# Reading a Binder Against Heat Shock Protein 15, Swap by Swap

The target is heat shock protein 15, and the binder is a 66-residue minibinder.

Target sequence: MDTQRIDKWLWCARFFKTRSLAADAVRGGRALINGQRVKPARTLQPGDTVTVRNPPFEQELTVVALAPSRRSATQARTLYEESPASLARRESLKLQLDAQPQPLRQSEGKLSKRDRRSFEKIRRGQ
Starting binder sequence: SLEAEQQRIFEMLDELFDMKMEVERLLKEAGDDGEARRYLRSIRRDIKRISDALYERWDELEEAMQ

This is the structural model for those sequences.
Amino acid sequence: MDTQRIDKWLWCARFFKTRSLAADAVRGGRALINGQRVKPARTLQPGDTVTVRNPPFEQELTVVALAPSRRSATQARTLYEESPASLARRESLKLQLDAQPQPLRQSEGKLSKRDRRSFEKIRRGQ
Amino acid sequence: SLEAEQQRIFEMLDELFDMKMEVERLLKEAGDDGEARRYLRSIRRDIKRISDALYERWDELEEAMQ
């Protein structure tokens, strides 16, 4: 096939844990093809630019290959190339967030499990 | 093999996603047909349960394969 649905490609490329999460992200405008909001069924092809927004992070990608299956993380990274500018911005933001004071850890009982999972997600650059 | 099982799970999840989309479409078209809606909602629930179990098995296989 020369094209593939973006929701399937995103799931197979490991940007989202489930196919439904990928479809939700596309419908919500958190994944774009060539700068445009699209429906989850919209197809993409090698050479297309995909933007994936997973706040506070954003990745700008060029599609290198279609995804016949959901493979290992190493194999998934061969499906795309992240632009150098996008990578630099993401890494810079990650360092800034890792250096932040933690005002929410004031005392007490502290962060809820939900808050902790949210901060760990940001720290890992997801 | 673990890889073969993972590939079978991928195929099942792909099929379940298509079924989910068809069920959602049919729910939009069912209108006020309460019996049809109850049936479709039960199918949707089963699809979710099976899909969730398959995603869990997928994660187990990935941990085993590292």
């Amino acid at each position: 096939m020369d094209t593939q649905r973006i929701d399937k490609w995103l799931w197979c490329a490991r940007f989202f844990k489930t196919r439904s999460l990928a479809a939700d992200a596309v419908r919500g405008g958190r994944a774009l093809i060539n700068g445009q909001r699209v429906k989850p069924a919209r197809t993409l092809q090698p050479g297309d630019t995909v933007t994936v927004r997973n706040p506070p992070f954003e990745q700008e990608l060029t599609v290198v290959a279609l995804a016949p299956s959901r493979r290992s993380a190493t194999q998934a990274r061969t499906l795309y190339e992240e632009s150098p500018a996008s990578l630099a911005r993401r890494e810079s933001l990650k360092l800034q967030l890792d250096a932040q004071p933690q005002p929410l850890r004031q005392s007490e009982g502290k962060l809820s499990k939900r808050d902790r999972r949210s901060f760990e997600k940001i720290r890992r650059g997801q | 093999s673990l890889e073969a099982e993972q590939q079978r799970i991928f195929e099942m999840l792909d099929e379940l996603f298509d079924m989910k989309m068809e069920v959602e479409r049919l729910l939009k078209e069912a209108g006020d047909d309460g019996e049809a809606r109850r049936y479709l909602r039960s199918i949707r629930r089963d699809i979710k349960r099976i899909s969730d179990a398959l995603y869990e098995r997928w994660d187990e296989l990935e941990e085993a394969m590292q």

Every structure and every outcome here was computed, not measured, so real experiments could tell a different story about binding.

## Leucine in place of Gln7, glutamine in place of Asp59

When leucine in place of Gln7 and glutamine in place of Asp59 were introduced into the running best, at this point the starting design, predicted binding to the target declined sharply. On the binder's first helix, Gln7 had made only a faint contact with target Ser69, and Leu7 made no steady one. On the second helix, Asp59 had formed a salt bridge with target Lys17. Gln59 lost it, and the pose shifted. The missing charge pair probably mattered, since glutamine is neutral, but the two swaps were not separated. The starting design stayed the running best.

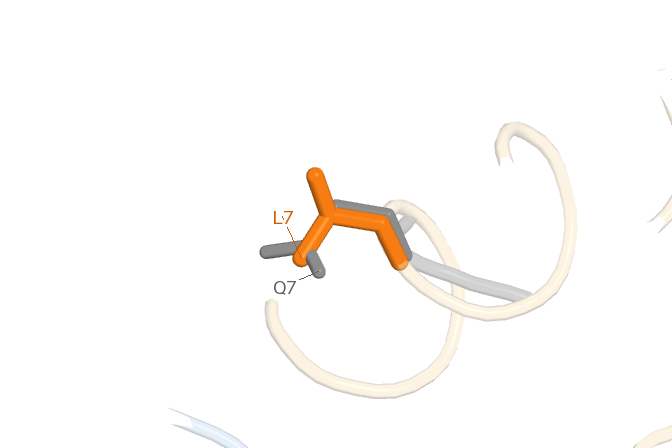
Leucine in place of Gln7, with the old side chain in gray, the new one in orange and the target in blue; no target residue is close enough to be drawn. The close-ups each come from a single predicted structure, whose polar contacts are dashed; only those that persist from model to model count as bonds in the text.

## Leucine in place of Phe10, alanine in place of Leu13, leucine in place of Tyr55

With leucine in place of Phe10, alanine in place of Leu13 and leucine in place of Tyr55, modelled binding was far weaker than for the running best. Phe10, on helix 1, had packed against target Lys8, Trp11, Cys12, Ser69 and Arg70. Leu13, one turn along, had packed on Trp11. Tyr55, on helix 2, had packed on Trp11 and Thr18, and its side chain had hydrogen-bonded to the backbone of Arg19. The mutant's placement was too uncertain to read new contacts. A fair inference is that too much aromatic and greasy surface went at once. Nothing was carried forward.

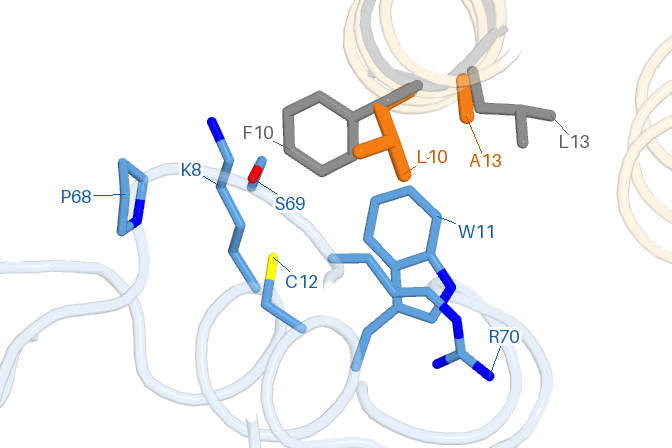
Leucine in place of Phe10 and alanine in place of Leu13, laid onto the earlier pose, near target Lys8, Trp11, Cys12, Pro68, Ser69 and Arg70.

## Leucine in place of Phe17, glutamine in place of Lys20

Quick pass on leucine in place of Phe17 with glutamine in place of Lys20: the pair was predicted to hurt binding badly. Both positions lie on helix 1. Phe17 had packed on target Arg19 and Ala23, while Lys20 had hydrogen-bonded to Ser20. The model offered no reliable view of the replacements. Leucine is still greasy but has no aromatic ring, so the loss of that flat surface beside Arg19 is one plausible cause. The running best was unchanged.

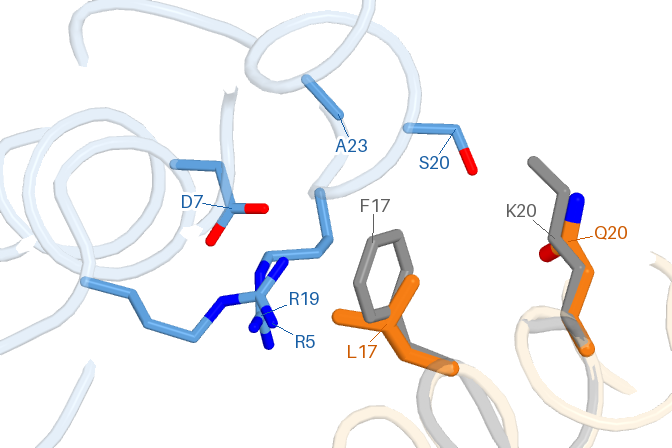
Leucine in place of Phe17 and glutamine in place of Lys20, laid onto the earlier pose, near target Arg5, Asp7, Arg19, Ser20 and Ala23.

## Leucine in place of Phe10, valine in place of Leu13

Predicted binding by the mutant with leucine in place of Phe10 and valine in place of Leu13 trailed that of the running best by a wide margin. Tyr55 was left alone this time, so changing it was not needed for a large loss. The same two helix 1 contacts were at stake: Phe10 across Lys8, Trp11, Cys12, Ser69 and Arg70 of the target, and Leu13 on Trp11. Where the new side chains settled could not be trusted. Both replacements are smaller, which probably left Trp11 less well covered. The starting design remained in front.

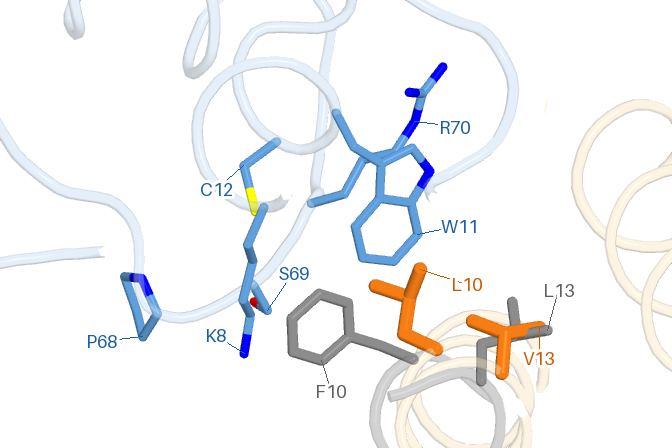
Leucine in place of Phe10 and valine in place of Leu13, near target Lys8, Trp11, Cys12, Pro68, Ser69 and Arg70.

## Histidine in place of Phe10, leucine in place of Phe17, asparagine in place of Glu62

For the binder carrying histidine in place of Phe10, leucine in place of Phe17 and asparagine in place of Glu62, the association with the target was expected to be strongly disfavored relative to the running best. Phe10 and Phe17 had supplied the helix 1 packing already described. Glu62, on helix 2, had formed a salt bridge with target Arg14. No dependable pose came back. Asparagine carries no charge, so it could not replace that salt bridge, but the blame cannot be divided among three swaps. None was kept.

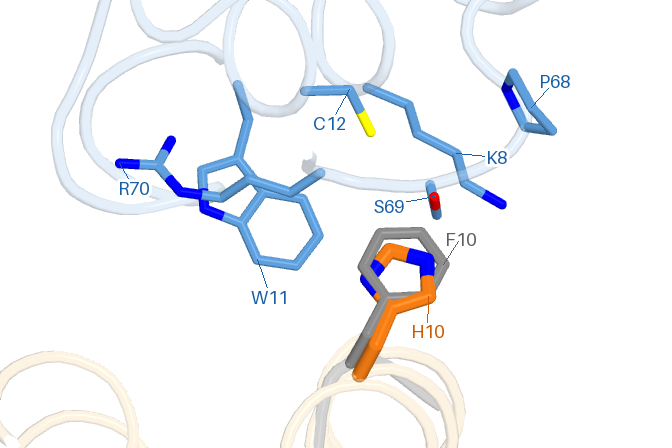
Histidine in place of Phe10, laid onto the earlier pose, near target Lys8, Trp11, Cys12, Pro68, Ser69 and Arg70.

## Valine in place of Leu13, glycine in place of Asp32, alanine in place of Trp58

When valine in place of Leu13, glycine in place of Asp32 and alanine in place of Trp58 were introduced into the running best, computed binding fell steeply. Leu13 had packed on target Trp11, and Trp58, on helix 2, had packed on target Arg70. Asp32 sits in the loop between the helices and had no steady target contact. The mutant's own contacts were too doubtful to describe. Alanine has almost no surface to lay against Arg70, which may be part of the cost. The running best stood.

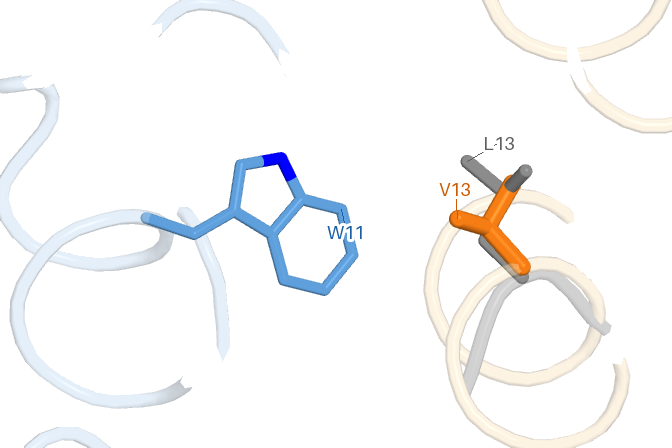
Valine in place of Leu13, laid onto the earlier pose, near target Trp11.

## Tryptophan in place of Leu13, glutamate in place of Asp59

With tryptophan in place of Leu13 and glutamate in place of Asp59, binding was predicted to be much weaker than for the running best. Leu13 had packed on target Trp11, and Asp59 had paired with target Lys17. The modelled interface was again unreliable. Glutamate keeps the negative charge of aspartate, so charge alone does not account for the drop. Tryptophan is far bulkier than leucine and may have crowded the helix 1 face, though the longer glutamate could also have contributed. Neither swap went forward.

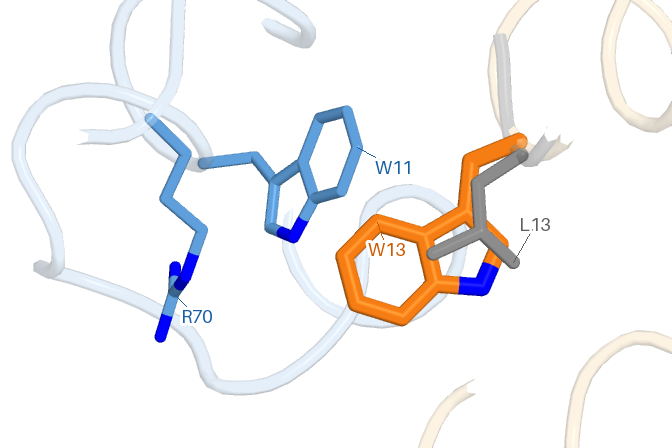
Tryptophan in place of Leu13, laid onto the earlier pose, near target Trp11 and Arg70.

## Valine in place of Leu13, alanine in place of Trp58

Quick pass on valine in place of Leu13 with alanine in place of Trp58: the pair seemed, by prediction, to hurt binding severely. This was the earlier triple mutant with Asp32 restored, so the loop glycine was not required for a heavy loss. What remained was less surface against target Trp11 from position 13 and less against target Arg70 from position 58. No firm pose emerged to show more. Lost packing is the simplest inference, with the two shares unknown. The starting design still led.

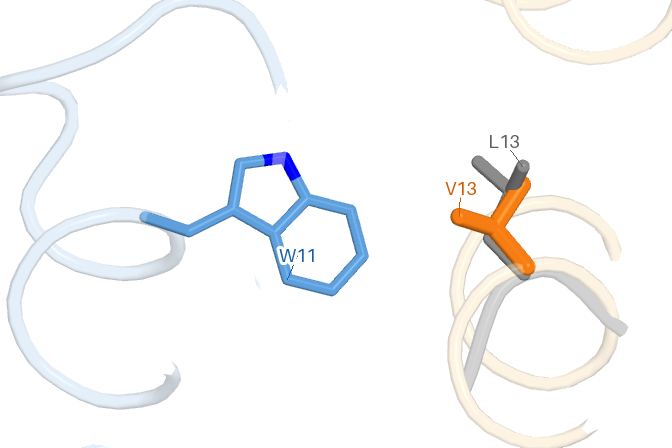
Valine in place of Leu13, laid onto the earlier pose, near target Trp11.

## Tyrosine in place of Phe10, serine in place of Asp46

Predicted binding by the mutant with tyrosine in place of Phe10 and serine in place of Asp46 surpassed that of the running best, a clear gain. Tyr10 still packed on target Trp11, Cys12, Ser69 and Arg70, though no longer on Lys8. The pose shifted, and the binder's Gln7 gained a hydrogen bond to Ser69. Position 46, on helix 2, had no steady target contact before or after. Tyrosine keeps the aromatic ring and adds a polar group, which plausibly suits this mixed patch, but serine's share was not isolated. Both swaps were carried forward in the new running best.

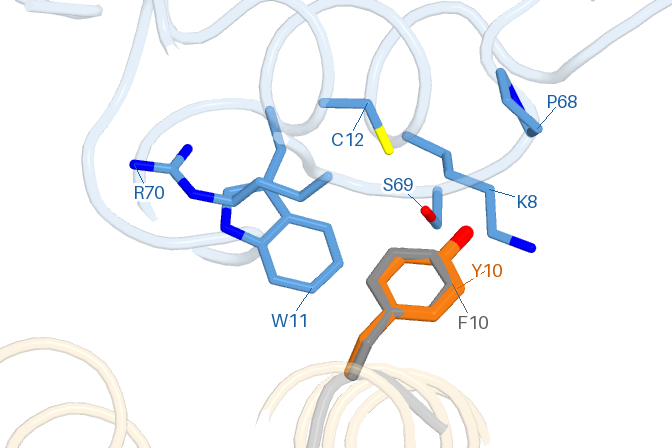
Tyrosine in place of Phe10, near target Lys8, Trp11, Cys12, Pro68, Ser69 and Arg70.

## Aspartate in place of Lys28, arginine in place of Lys48, alanine in place of Ile50

For the binder carrying aspartate in place of Lys28, arginine in place of Lys48 and alanine in place of Ile50, the association with the target was predicted to be heavily disfavored relative to the running best. None of the three original residues had a steady target contact. In the mutant, Asp28 formed a salt bridge with target Lys17, and Arg48 hydrogen-bonded to Ser20 and formed a salt bridge with Asp24. Ala50 touched nothing steadily. The binder had taken up a different pose, and these added contacts do not explain the loss. All three swaps were dropped.

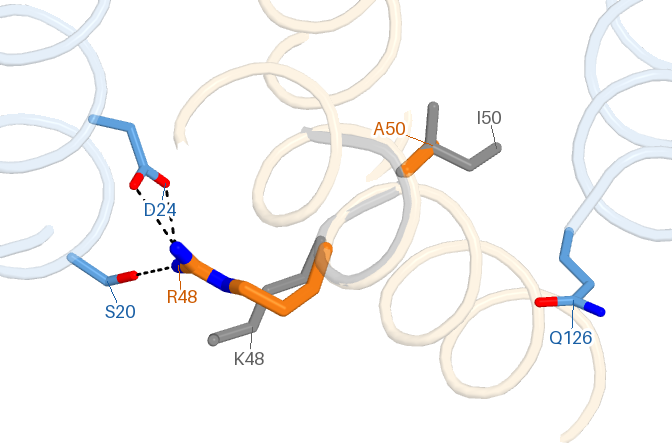
Arginine in place of Lys48 and alanine in place of Ile50, with the old binder laid onto the new pose, near target Ser20, Asp24 and Gln126.

## Serine in place of Tyr10, tryptophan in place of Phe17

When serine in place of Tyr10 and tryptophan in place of Phe17 were introduced into the running best, modelled binding dropped a long way. Tyr10 had packed on target Trp11, Cys12, Ser69 and Arg70, and Phe17 on Arg19 and Ala23. The model could not place the mutant with any assurance. Serine is small and polar, so it probably surrendered most of the cover over Trp11. Tryptophan kept an aromatic ring at position 17 but added bulk, and its effect was not isolated. Tyr10 and Phe17 stayed.

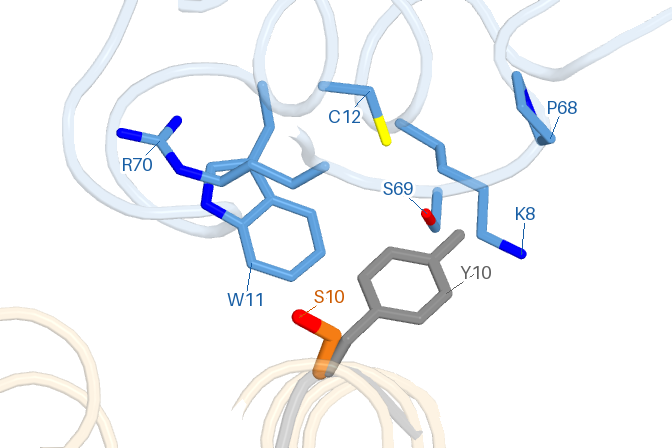
Serine in place of Tyr10, laid onto the earlier pose, near target Lys8, Trp11, Cys12, Pro68, Ser69 and Arg70.

## Methionine in place of Lys20, glutamine in place of Glu62

With methionine in place of Lys20 and glutamine in place of Glu62, computed binding was far weaker than for the running best. Lys20 by now made only slight contact with target Ser20, whereas Glu62 formed a salt bridge with target Arg14. The new arrangement could not be read with confidence. Glutamine is close to glutamate in size but neutral, so losing the charge opposite Arg14 is a reasonable suspect. Methionine also removed a charge, and the two effects remain tangled. The running best was kept.

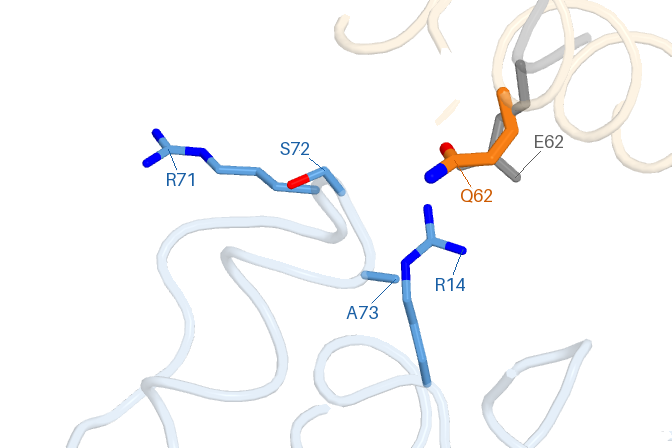
Glutamine in place of Glu62, laid onto the earlier pose, near target Arg14, Arg71, Ser72 and Ala73.

## Tyrosine in place of Gln6, leucine in place of Met65

Quick pass on tyrosine in place of Gln6 with leucine in place of Met65: the pair looked binding-neutral by prediction. Gln6, near the start of helix 1, had no steady target contact, while Tyr6 hydrogen-bonded to target Arg14. Position 65, near the end of helix 2, touched nothing steadily either way. Elsewhere, Tyr10 gained a hydrogen bond to Lys8 and Trp58 packed on Trp11, but Gln7 lost its hydrogen bond to Ser69. Gains and losses may have roughly cancelled. This mutant did not replace the running best.

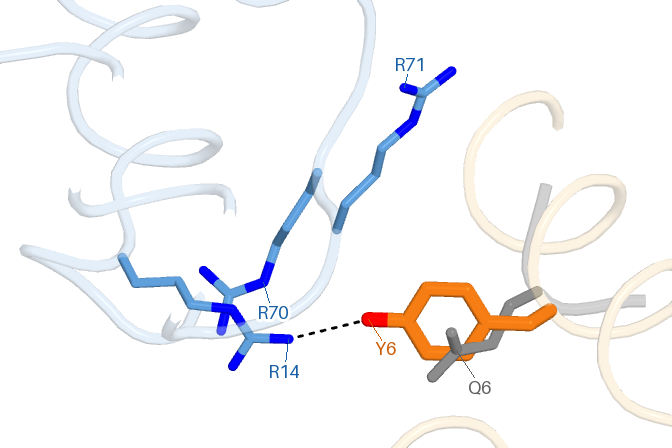
Tyrosine in place of Gln6, near target Arg14, Arg70 and Arg71.

## Tyrosine in place of Gln6, phenylalanine in place of Trp58, leucine in place of Met65

Predicted binding by the mutant with tyrosine in place of Gln6, phenylalanine in place of Trp58 and leucine in place of Met65 clearly surpassed that of the running best. It differed from the previous mutant only at position 58, so phenylalanine made the difference in that setting. Phe58 packed on target Trp11 and Arg70, and Tyr6's side chain now hydrogen-bonded to the backbone of Arg70. Phe17 also reached Asp7, and Glu62 added a salt bridge with Arg70, while Gln7 again lost Ser69. Trp58 had touched Trp11 in the previous mutant too, so that contact is not the explanation; a smaller ring may simply fit better. All three swaps were carried forward.

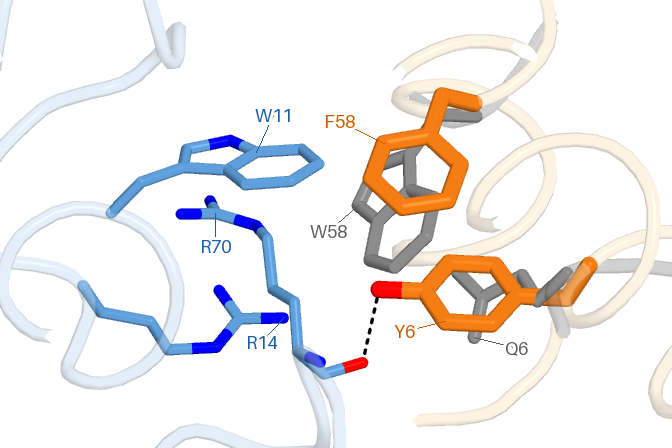
Phenylalanine in place of Trp58 and tyrosine in place of Gln6, near target Trp11, Arg14 and Arg70.

## Glutamine in place of Tyr6, glycine in place of Ser42, leucine in place of Ala64

For the binder carrying glutamine in place of Tyr6, glycine in place of Ser42 and leucine in place of Ala64, the association with the target was predicted to be greatly disfavored relative to the running best. Gln6 lost the hydrogen bond to the backbone of target Arg70. Positions 42 and 64, both on helix 2, had no steady target contact before or after. The pose shifted, costing Tyr10 its packing on Arg70 and Lys20 its hydrogen bond to Ser20. Glycine tends to loosen helices, which could have contributed, but the contacts do not settle the cause. Tyr6, Ser42 and Ala64 were retained.

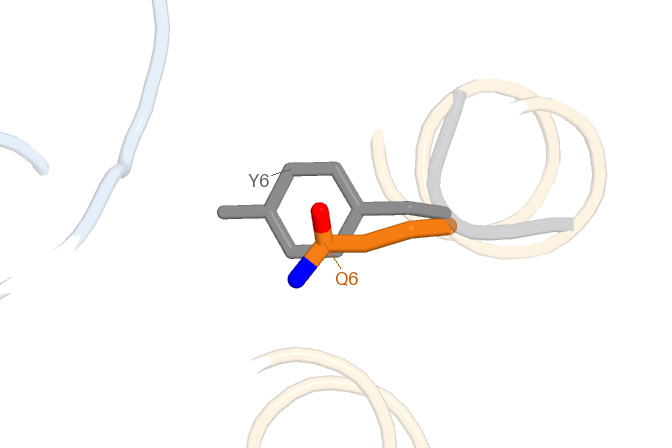
Glutamine in place of Tyr6, with the old binder laid onto the new pose; no target residue is close enough to be drawn.

## Leucine in place of Phe17, histidine in place of Phe58

When leucine in place of Phe17 and histidine in place of Phe58 were introduced into the running best, predicted binding fell dramatically. Phe17 had packed on target Asp7, Arg19 and Ala23, and Phe58 on Trp11 and Arg70. The mutant's contacts could not be pinned down. Histidine is aromatic but more polar than phenylalanine, and it can carry a positive charge, which would be unwelcome beside Arg70. That is an inference, and the leucine may have done equal harm. Both phenylalanines stayed.

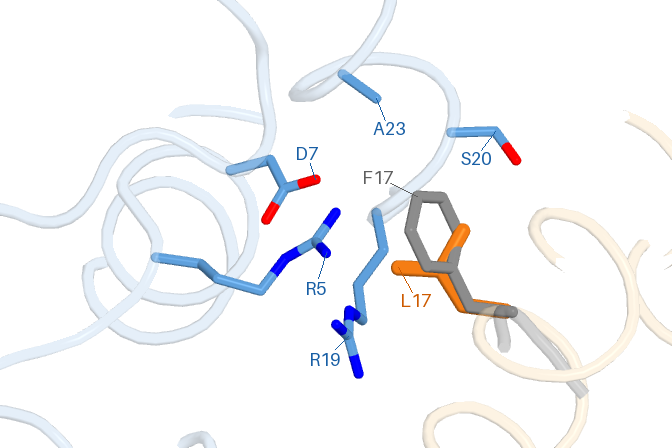
Leucine in place of Phe17, near target Arg5, Asp7, Arg19, Ser20 and Ala23.

## Leucine in place of Tyr10, tyrosine in place of Phe17, aspartate in place of Glu62

With leucine in place of Tyr10, tyrosine in place of Phe17 and aspartate in place of Glu62, modelled binding was very much weaker than for the running best. Tyr10 had hydrogen-bonded to target Lys8 while packing on Trp11, Cys12, Ser69 and Arg70. Phe17 had packed on Asp7, Arg19 and Ala23, and Glu62 had paired with Arg14 and Arg70. No convincing pose was returned. Leucine offers neither a ring nor a polar group, so position 10 probably lost on both counts, though the other swaps may have added to the damage. The running best held its place.

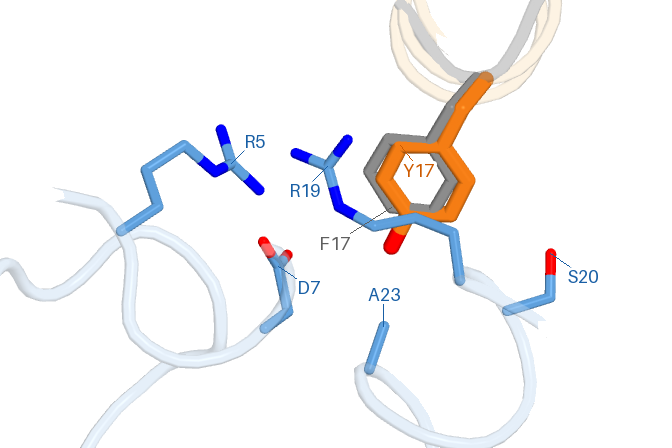
Tyrosine in place of Phe17, laid onto the earlier pose, near target Arg5, Asp7, Arg19, Ser20 and Ala23.

## Tryptophan in place of Tyr10, histidine in place of Tyr55, aspartate in place of Glu62

Quick pass on tryptophan in place of Tyr10, histidine in place of Tyr55 and aspartate in place of Glu62: together they were predicted to hurt binding badly. Trp10 packed on target Lys8, Trp11, Cys12, Ser69 and Arg70 but lost the hydrogen bond to Lys8. Asp62 kept both salt bridges, with Arg14 and Arg70. His55 kept only Thr18, losing Trp11 and the hydrogen bond to the backbone of Arg19. Position 55 therefore lost the most contact, making it a likely but unproven source of the trouble. None of the swaps was adopted.

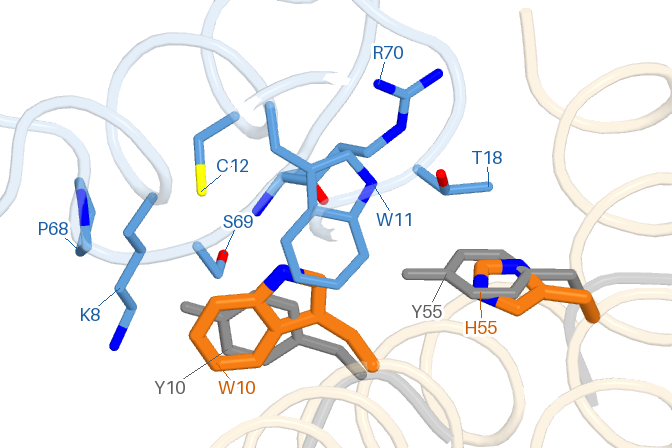
Tryptophan in place of Tyr10 and histidine in place of Tyr55, near target Lys8, Trp11, Cys12, Thr18, Pro68, Ser69 and Arg70.

## Leucine in place of Phe17, phenylalanine in place of Tyr55

Predicted binding by the mutant with leucine in place of Phe17 and phenylalanine in place of Tyr55 trailed that of the running best by a large margin. Phe17 had packed on target Asp7, Arg19 and Ala23. Tyr55 had packed on Trp11 and Thr18 and hydrogen-bonded to the backbone of Arg19. The resulting pose was not dependable. Phenylalanine keeps the ring but lacks the hydroxyl, so it could not make that hydrogen bond. This may have mattered, alongside the loss of the ring at position 17. The running best was unchanged.

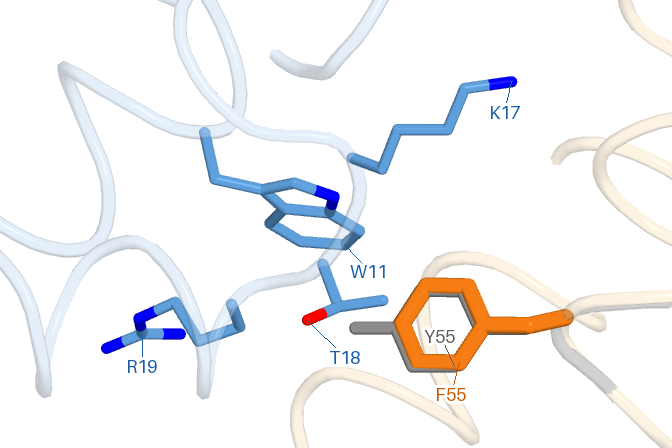
Phenylalanine in place of Tyr55, laid onto the earlier pose, near target Trp11, Lys17, Thr18 and Arg19.

## The design left standing

The overall best was the mutant that brought in Tyr6, Phe58 and Leu65 on top of the earlier Tyr10 and Ser46. It was predicted to bind far better than the starting design.

Final binder sequence: SLEAEYQRIYEMLDELFDMKMEVERLLKEAGDDGEARRYLRSIRRSIKRISDALYERFDELEEALQ

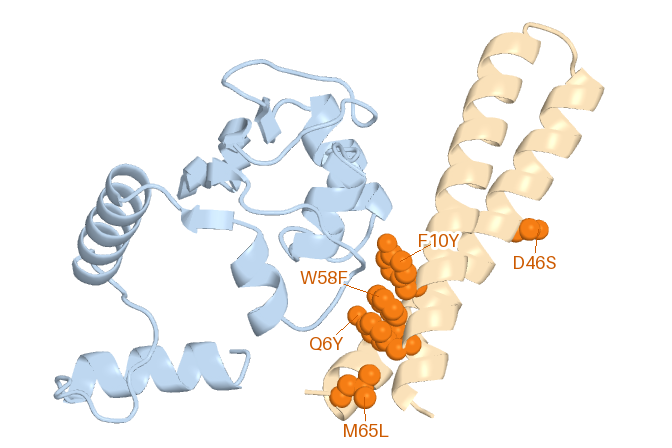
The whole final complex, with the target in pale blue, the binder in pale orange and the side chains that differ from the start as orange spheres.

## What this target wants from a binder

The predictions favor an aromatic and greasy face over target Trp11 and Arg70, ringed by well-placed polar and charged groups. At position 10 they favor tyrosine, which covers Trp11 and can reach Lys8, although it arrived together with Ser46. Leucine, histidine, serine and tryptophan there all appeared in much weaker mutants, always with other swaps.

Position 13 favors leucine; alanine, valine and tryptophan all featured in heavy losses. Position 17 favors phenylalanine against Asp7, Arg19 and Ala23, with leucine, tyrosine and tryptophan each part of failing combinations. Position 55 favors tyrosine, which pairs a ring with a hydrogen bond to the backbone of Arg19. Position 58 gives the cleanest lesson: with Tyr6 and Leu65 present, phenylalanine was predicted to beat tryptophan, while alanine and histidine came only in poor mutants.

Around that face, the target's basic residues favor negative charge. Asp14 pairs with Lys8 and Arg19 and was never varied. Glu62 pairs with Arg14 and Arg70; neutral replacements came with large losses, and so did aspartate, even where it kept both salt bridges. Lys20 is best left alone, though its own contribution is unclear. Tyr6 can hydrogen-bond to the backbone of Arg70, but with Leu65 alone it brought no clear gain.

The predictions advise against trimming the aromatic residues, forcing extra bulk into position 13, or trusting new salt bridges when the whole pose has moved. They also urge care with residues that never touch the target, since mutants that changed several of them lost heavily for reasons the contacts do not show.